The binder covers a patch of a bacterial DUF1858 domain-containing protein where helices meet a loop. The helices present hydrophobic side chains flanked by charged ones, and the loop offers a histidine and exposed backbone.

Target sequence: MAESYVTGETLVGEIVSQYPEAIEVLLSIGMHCLGCPASRAESLADACAVHGMPVDRVIDAINAKIAEAR

The starting minibinder, 82 residues long: SMGEETVIRILKALIDLIERMIERPEEFIDLEGLYRNVRMNVQWLIEYMRRNGMNSRELRRLMRRIHELLRELRRVVRRMAQ

This is the structural model for those sequences.
């Protein structure tokens, strides 16, 4: 069972602060300002919905990137 | 709030991404969009570091590298757009 570091409930700000390795994935789906207050307060699920991305696939990509860096 | 260690990790992650964009641009669906997004985030980090007095030798080294890479990436993006 793959390690789950983030979920759809995880805030973008938490991801950026705790798992900078995941920034590539966030930028790749079209997120613009990872450091601004609005982006940091948004859940990953909500961010994915805004950008038309399936949250489960984004979660898998982020968790894979984090595991790869560990 | 982000400490210097976190800023360093973010800058290194951006450098790795930019290097891959230069080396294998065809692997990225919207290379130009991603380039603009990376530039915006670098600009935000520059202002963040300025506001928080972050100007260590390591940060300056990473910023020199990022600016060099962004110049090269700009050329790649323009070439791919033709």
């Amino acid at each position: 069972m793959a390690e789950s570091y983030v979920t759809g409930e995880t805030l973008v700000g938490e991801i950026v602060s705790q798992y900078p390795e995941a920034i590539e994935v966030l930028l790749s789906i079209g997120m613009h300002c990872l450091g601004c207050p609005a982006s940091r307060a948004e859940s990953l699920a909500d961010a994915c919905a805004v950008h038309g991305m399936p949250v489960d696939r984004v979660i898998d990509a982020i968790n894979a990137k984090i595991a790869e860096a560990r | 709030s982000m400490g210097e260690e976190t800023v360093i990790r973010i800058l290194k992650a951006l450098i790795d991404l930019i290097e891959r964009m230069i080396e294998r641009p065809e692997e990225f669906i919207d290379l130009e969009g991603l380039y603009r997004n990376v530039r915006m985030n670098v600009q935000w980090l520059i202002e963040y570091m300025r506001r928080n007095g972050m100007n260590s030798r390591e940060l300056r080294r990473l910023m020199r590298r990022i600016h060099e890479l962004l110049r090269e990436l700009r050329r790649v993006v323009r070439r791919m757009a033709q």

The binder's first helix lies across target Val16, Pro20, Ile23 and Glu24, while its second meets target Leu27 and the loop around His32. All structures and outcomes here come from computation, with nothing measured at the bench.

## Tryptophan at 20

The first mutant has tryptophan in place of Arg20, which forms a salt bridge with target Glu24 near the like charge of target Lys65. This is predicted to weaken binding greatly. No reliable pose emerges, so we can only suspect that the bulky ring fits this charged edge poorly.

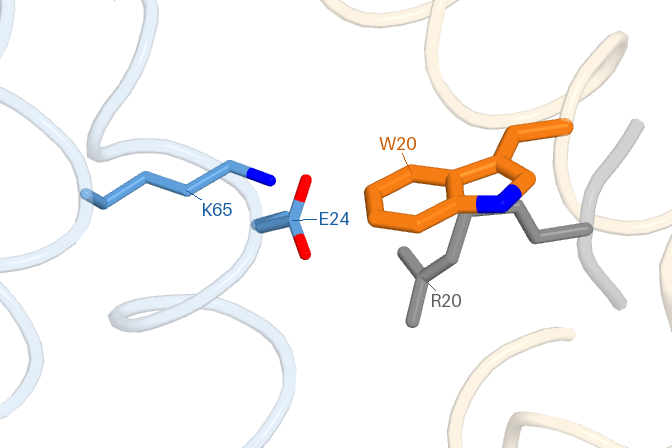
Arg20 (gray) to tryptophan (orange), with target Glu24 and Lys65 (blue). Throughout, dashed lines are the polar contacts of just the one model drawn; the text goes by what most predictions agree on, which may be fewer bonds.

## Glutamate at 6

Next comes glutamate in place of Thr6, a first-helix residue that grazes target Ser17. The mutation is predicted to improve binding, and this mutant becomes the incumbent, the best design so far and the base for further mutations. Glu6 rests against Ser17 and forms a salt bridge with target Arg40, the likely source of the gain.

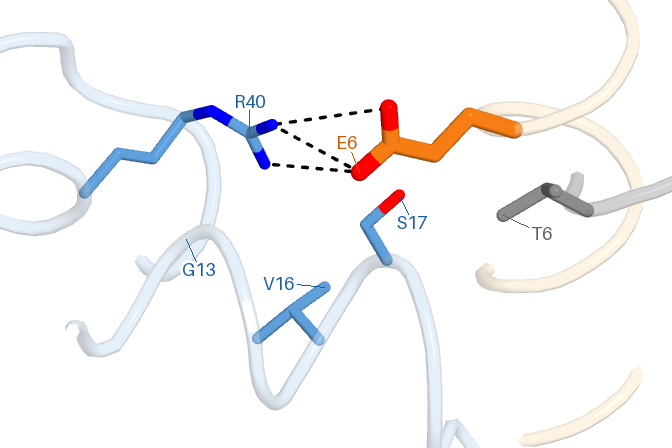
Thr6 to glutamate, with target Val16, Ser17 and Arg40.

## Arginine at 2

Binder Met2 lies in a loop, against target Gly35 and Arg40. Arginine in its place is expected to hurt. It finds no lasting contact, and binder Glu6 loses its packing against target Ser17. Methionine's flexible, uncharged chain may suit this spot better.

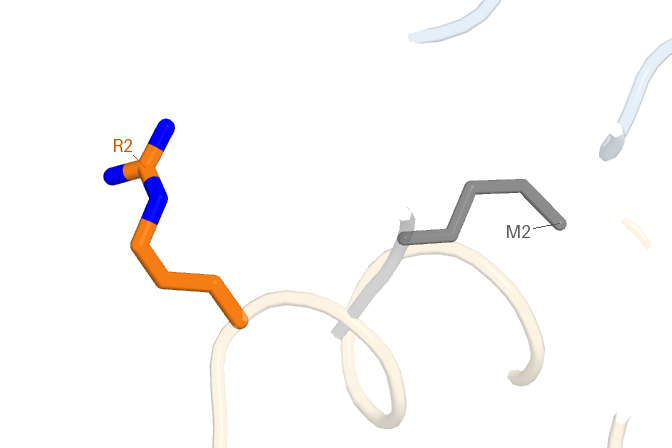
Met2 to arginine, with the old binder laid onto the new pose.

## Arginine at 14

This mutant puts arginine in place of Leu14, which only brushes target Ile23 and Leu27 from the first helix. Binding is predicted to weaken sharply. The complex cannot be placed with confidence, though a charge among hydrophobic neighbors is a plausible cause.

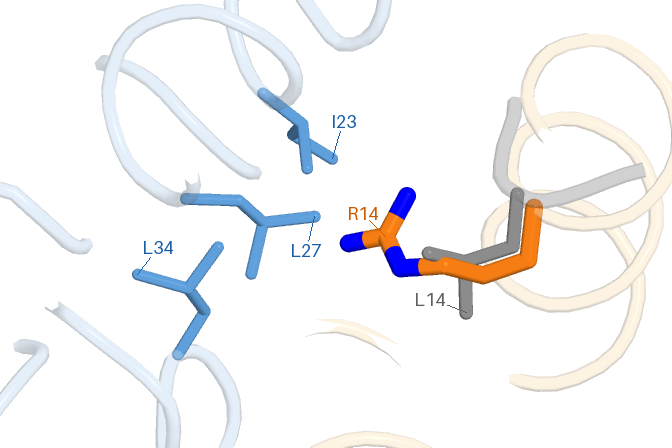
Leu14 to arginine, with target Ile23, Leu27 and Leu34.

## Aspartate at 44

On the second helix, consider aspartate in place of Trp44, which covers target Cys33, Gly35 and Cys36. The mutation is predicted to strengthen binding greatly and joins the incumbent. Asp44 touches only Gly35, but binder Ile10 and Leu14 now reach target Leu34, and binder Asn37 reaches target Gly30. Binder Met2 leaves Gly35, and binder Asn41 loses a hydrogen bond to the target's His32 backbone. A short, acidic residue may let the loop settle more comfortably against the binder.

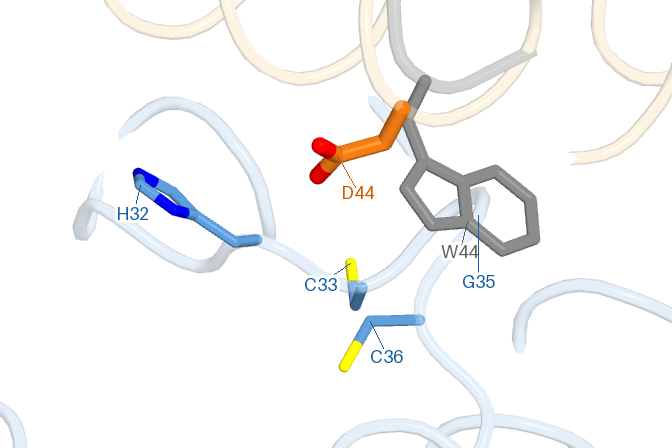
Trp44 to aspartate, with target His32, Cys33, Gly35 and Cys36.

## Serine at 2

Binder Met2 now touches only target Arg40. Serine in its place is predicted to impair binding. It holds no steady contact, and binder Asp44 slips off target Gly35. Serine is perhaps too short to stand in for methionine.

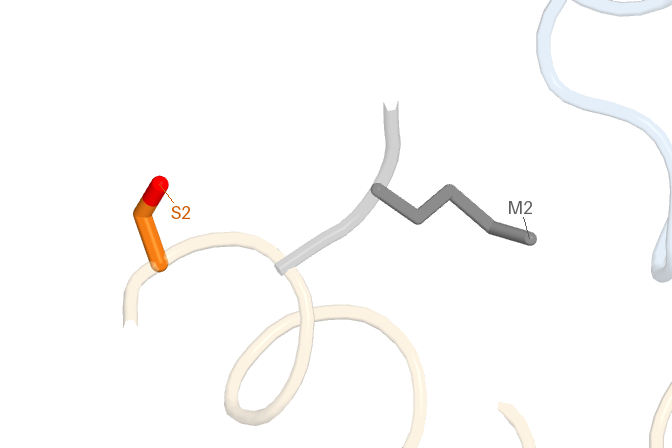
Met2 to serine, with the old binder superimposed on the new pose.

## Leucine at 6

Take leucine in place of Glu6, which lies against target Ser17 and pairs with target Arg40. We expect this to hurt considerably. Leucine touches target Val16, Ser17 and Arg40, but cannot form a salt bridge, and binder Ile10 and Leu14 lose target Leu34. Hydrophobic packing seems a poor substitute for charge here.

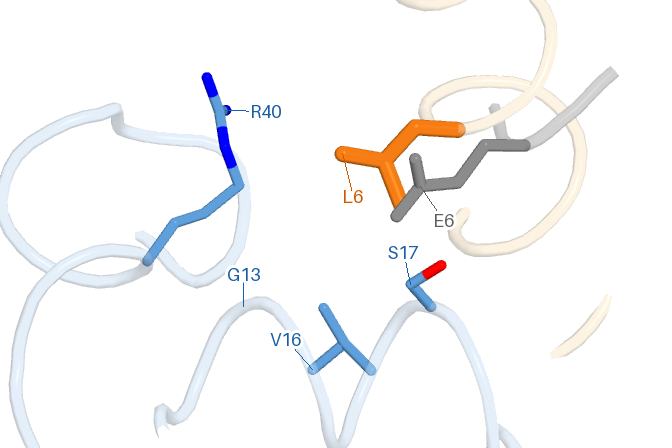
Glu6 to leucine, with target Val16, Ser17 and Arg40.

## Tyrosine at 37

Binder Asn37, on the second helix, touches target Gly30 and hydrogen-bonds to target His32 and the backbone of target Leu27 and Met31. Tyrosine in its place is predicted to impair binding severely. The ring leans on Leu27 and Gly30 but makes none of those bonds. Exposed backbone is probably better served by a compact amide, which both donates and accepts hydrogen bonds.

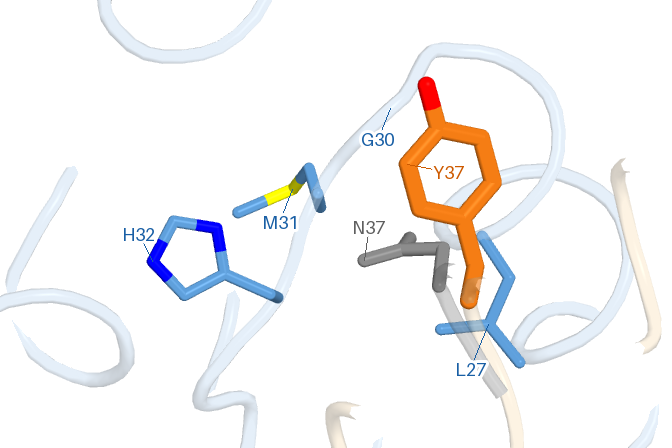
Asn37 to tyrosine, with target Leu27, Gly30, Met31 and His32.

## Glutamate at 14

Now we have glutamate in place of Leu14, which in the incumbent contacts target Leu34. The prediction is much weaker binding. Glu14 merely skims target Ile23 and Leu27, and binder Ile10 and Leu45 also lose target Leu34. A carboxylate likely pays heavily for shedding water in these nonpolar surroundings.

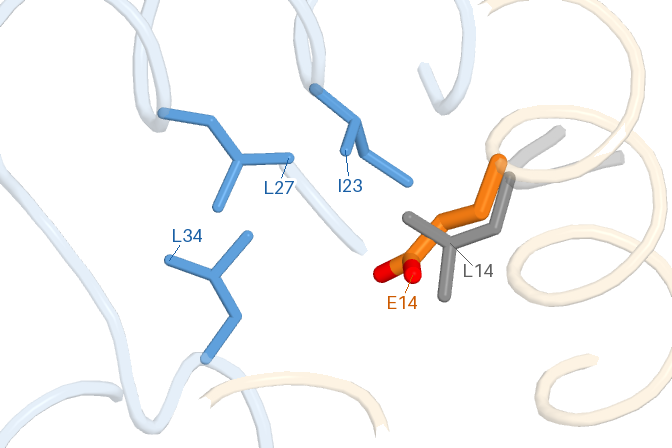
Leu14 to glutamate, with target Ile23, Leu27 and Leu34.

## Tyrosine at 45

Binder Leu45 meets target Leu34 from the second helix. Tyrosine in its place is predicted to weaken binding. The ring sits on target Gly35 instead, binder Ile10 and Leu14 lose target Leu34, and binder Asn37 loses its bond to the target's Met31 backbone. The added bulk may displace the loop.

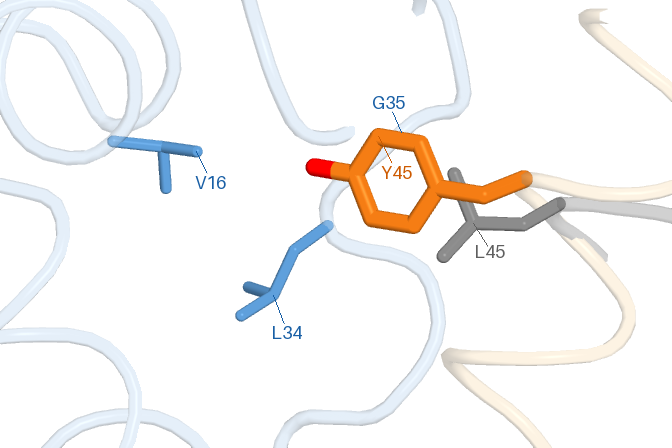
Leu45 to tyrosine, with target Val16, Leu34 and Gly35.

## Isoleucine at 2

This mutant carries isoleucine in place of Met2, the neighbor of target Arg40. It is expected to hurt a great deal. Isoleucine still touches Arg40, while binder Asn37 loses target Gly30 and binder Leu45 loses target Leu34. Branching may matter, but the local contacts do not explain so large an effect.

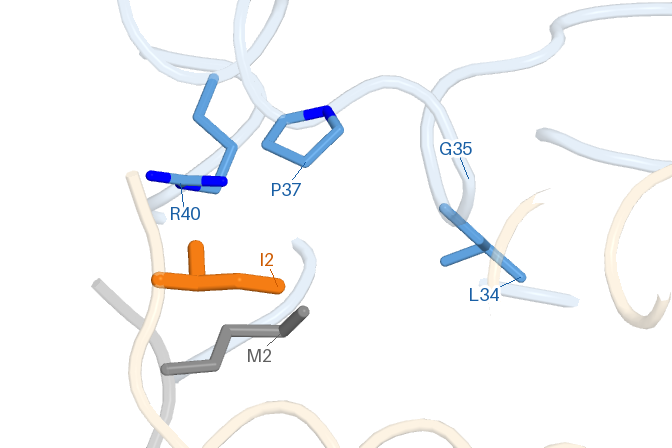
Met2 to isoleucine, with target Leu34, Gly35, Pro37 and Arg40.

## Arginine at 34

The binder has its own Leu34, on the second helix, resting on target Leu27 and Ser28. With arginine in its place, binding is predicted to be far weaker. There is no dependable pose to inspect, but target Leu27 presumably prefers a nonpolar partner.

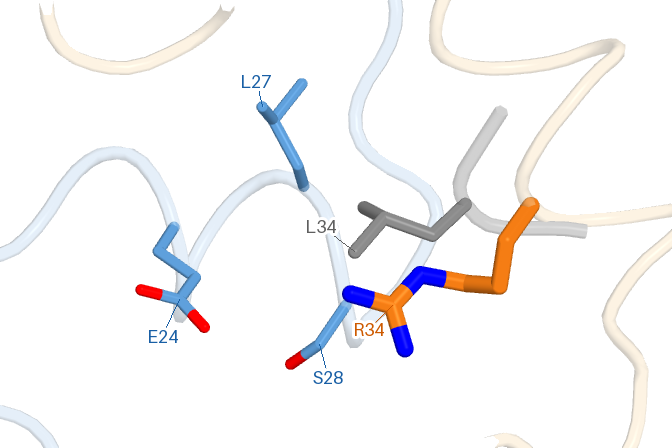
Binder Leu34 to arginine, with target Glu24, Leu27 and Ser28.

## Leucine at 2

Consider leucine in place of Met2, again beside target Arg40. The mutation is predicted to impair binding greatly. Leucine keeps that contact, and the only loss is between binder Ile10 and target Leu34. The contacts offer little explanation, although similar size and hydrophobicity are evidently not enough.

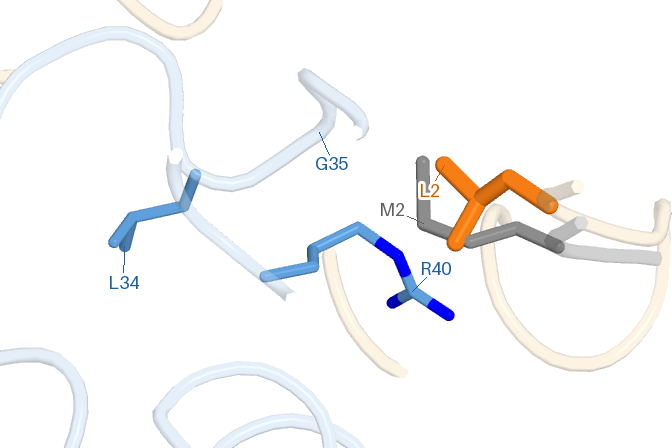
Met2 to leucine, with target Leu34, Gly35 and Arg40.

## Glutamine at 44

Next is glutamine in place of Asp44, which lies against target Gly35. This is predicted to weaken binding substantially. Gln44 shifts to target Cys33, and the packing that binder Ile10, Leu14 and Asn37 gained with aspartate disappears. Glutamine and tryptophan are both larger and neutral, so aspartate's advantage could lie in size, charge or both.

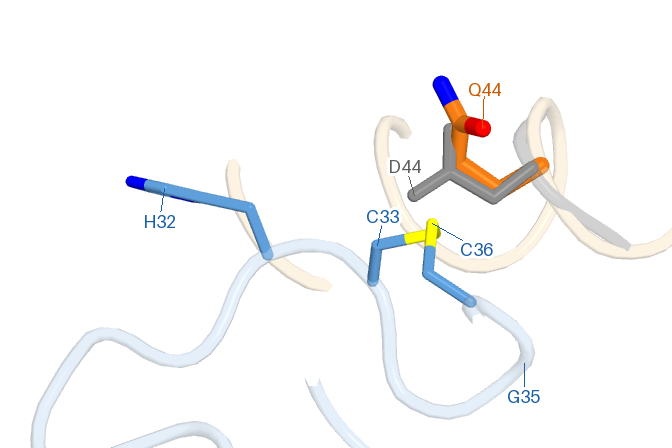
Asp44 to glutamine, with target His32, Cys33, Gly35 and Cys36.

## Phenylalanine at 14

Here phenylalanine stands in place of Leu14, a partner of target Leu34. Binding is expected to suffer badly. The ring engages target Ile23 and Leu27 instead, while binder Ile10, Asn37 and Asn41 each lose a contact with the target loop. Together with the charged mutants, this suggests that both leucine's shape and its nonpolar character matter.

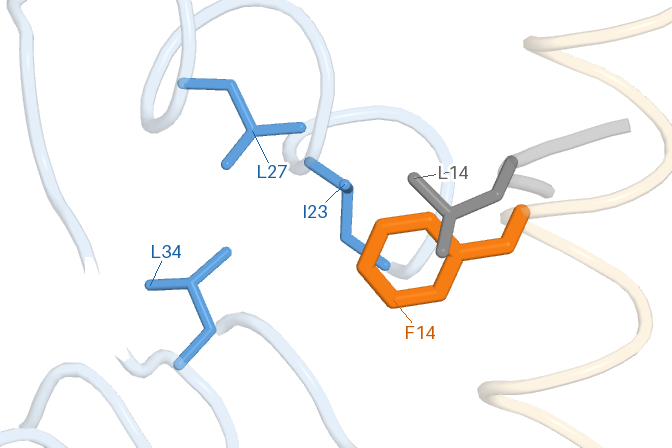
Leu14 to phenylalanine, with target Ile23, Leu27 and Leu34.

## Alanine at 41

Binder Asn41, on the second helix, touches target Leu27 and Leu34 and hydrogen-bonds to the target backbone at Met31, Cys33 and Leu34. Alanine in its place is predicted to improve binding, giving a new incumbent. Ala41 sits against target His32, and binder Met2, Asn37 and Asp44 gain packing with target Gly35, Leu27 and Cys33, respectively. Binder Ile10 and Leu14 lose target Leu34, so those contacts appear dispensable. Alanine's small size and preference for helices may outweigh the lost hydrogen bonds.

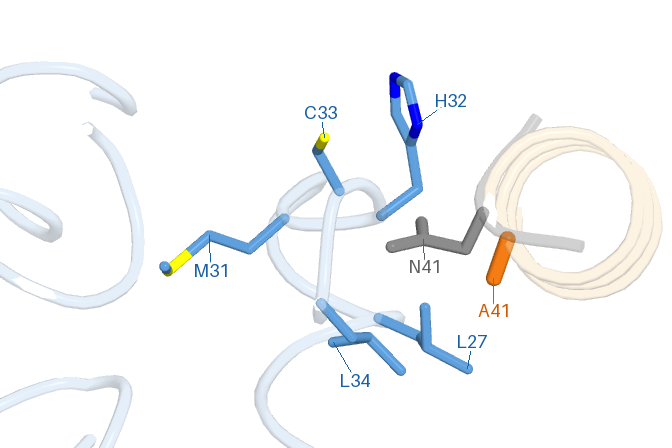
Asn41 to alanine, with target Leu27, Met31, His32, Cys33 and Leu34.

## Methionine at 6

Binder Glu6 now hydrogen-bonds to target Ser17 as well as pairing with target Arg40. Methionine in its place is expected to hurt greatly. It retains only packing against Ser17. As with leucine, the missing carboxylate is the likely cause.

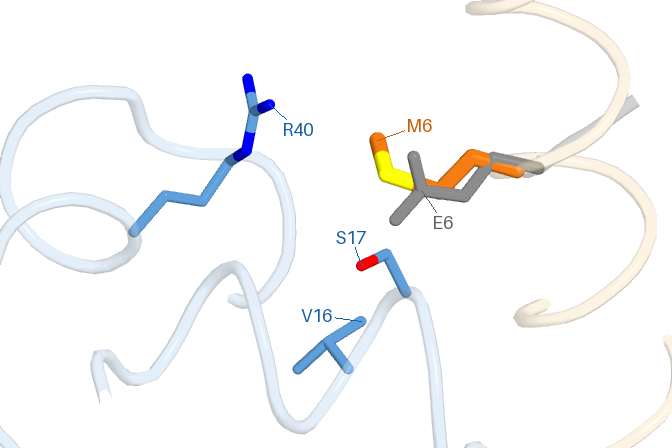
Glu6 to methionine, with target Val16, Ser17 and Arg40.

## Histidine at 20

This mutant has histidine in place of Arg20, still paired with target Glu24 near target Lys65. Predicted binding is essentially unchanged, and the incumbent stays. Histidine makes no persistent contact, so the salt bridge seems worth little overall, perhaps because repulsion from Lys65 offsets it. Tryptophan's penalty therefore more likely reflects its bulk.

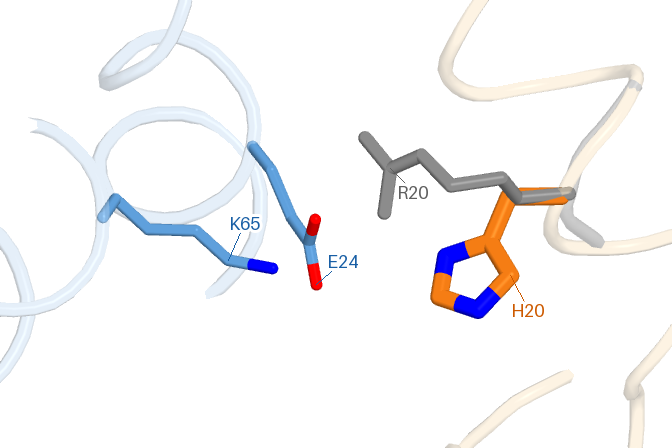
Arg20 to histidine, with target Glu24 and Lys65.

## What the target favors

The best design has glutamate in place of Thr6, alanine in place of Asn41 and aspartate in place of Trp44. Its interface is modelled with confidence, and it is predicted to bind far better than the start.

Its sequence: SMGEEEVIRILKALIDLIERMIERPEEFIDLEGLYRNVRMAVQDLIEYMRRNGMNSRELRRLMRRIHELLRELRRVVRRMAQ

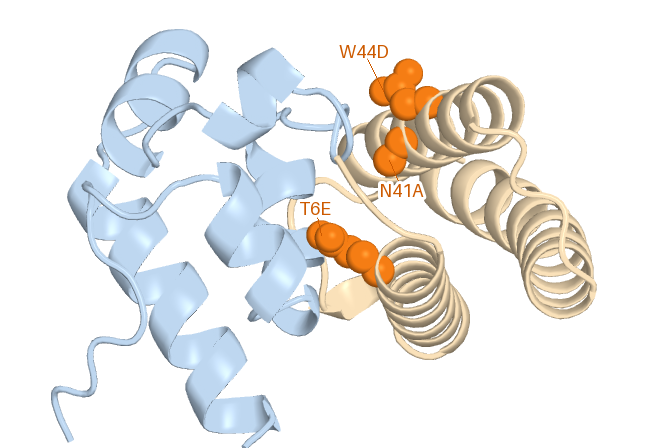
The final complex, with the target pale blue, the binder pale orange and the mutated side chains as orange spheres.

Along the binder's first helix, the predictions favor glutamate at 6, facing target Ser17 and Arg40, and leucine at 14, beside the hydrophobic patch. Unbranched methionine is preferred just before the helix, at 2. Binder Ile10, Ala13 and Leu17 supply further packing, though no mutant tests them. Along the second helix, the predictions favor leucine at 34 and 45, a hydrogen-bonding asparagine at 37, and short side chains against the target loop: alanine at 41 and aspartate at 44.

They disfavor an uncharged residue at 6, a branched one at 2, charge at 14 and arginine at 34. Position 20 can give up its salt bridge, but large aromatic rings are predicted to weaken binding there, as they are at 14, 37, 44 and 45.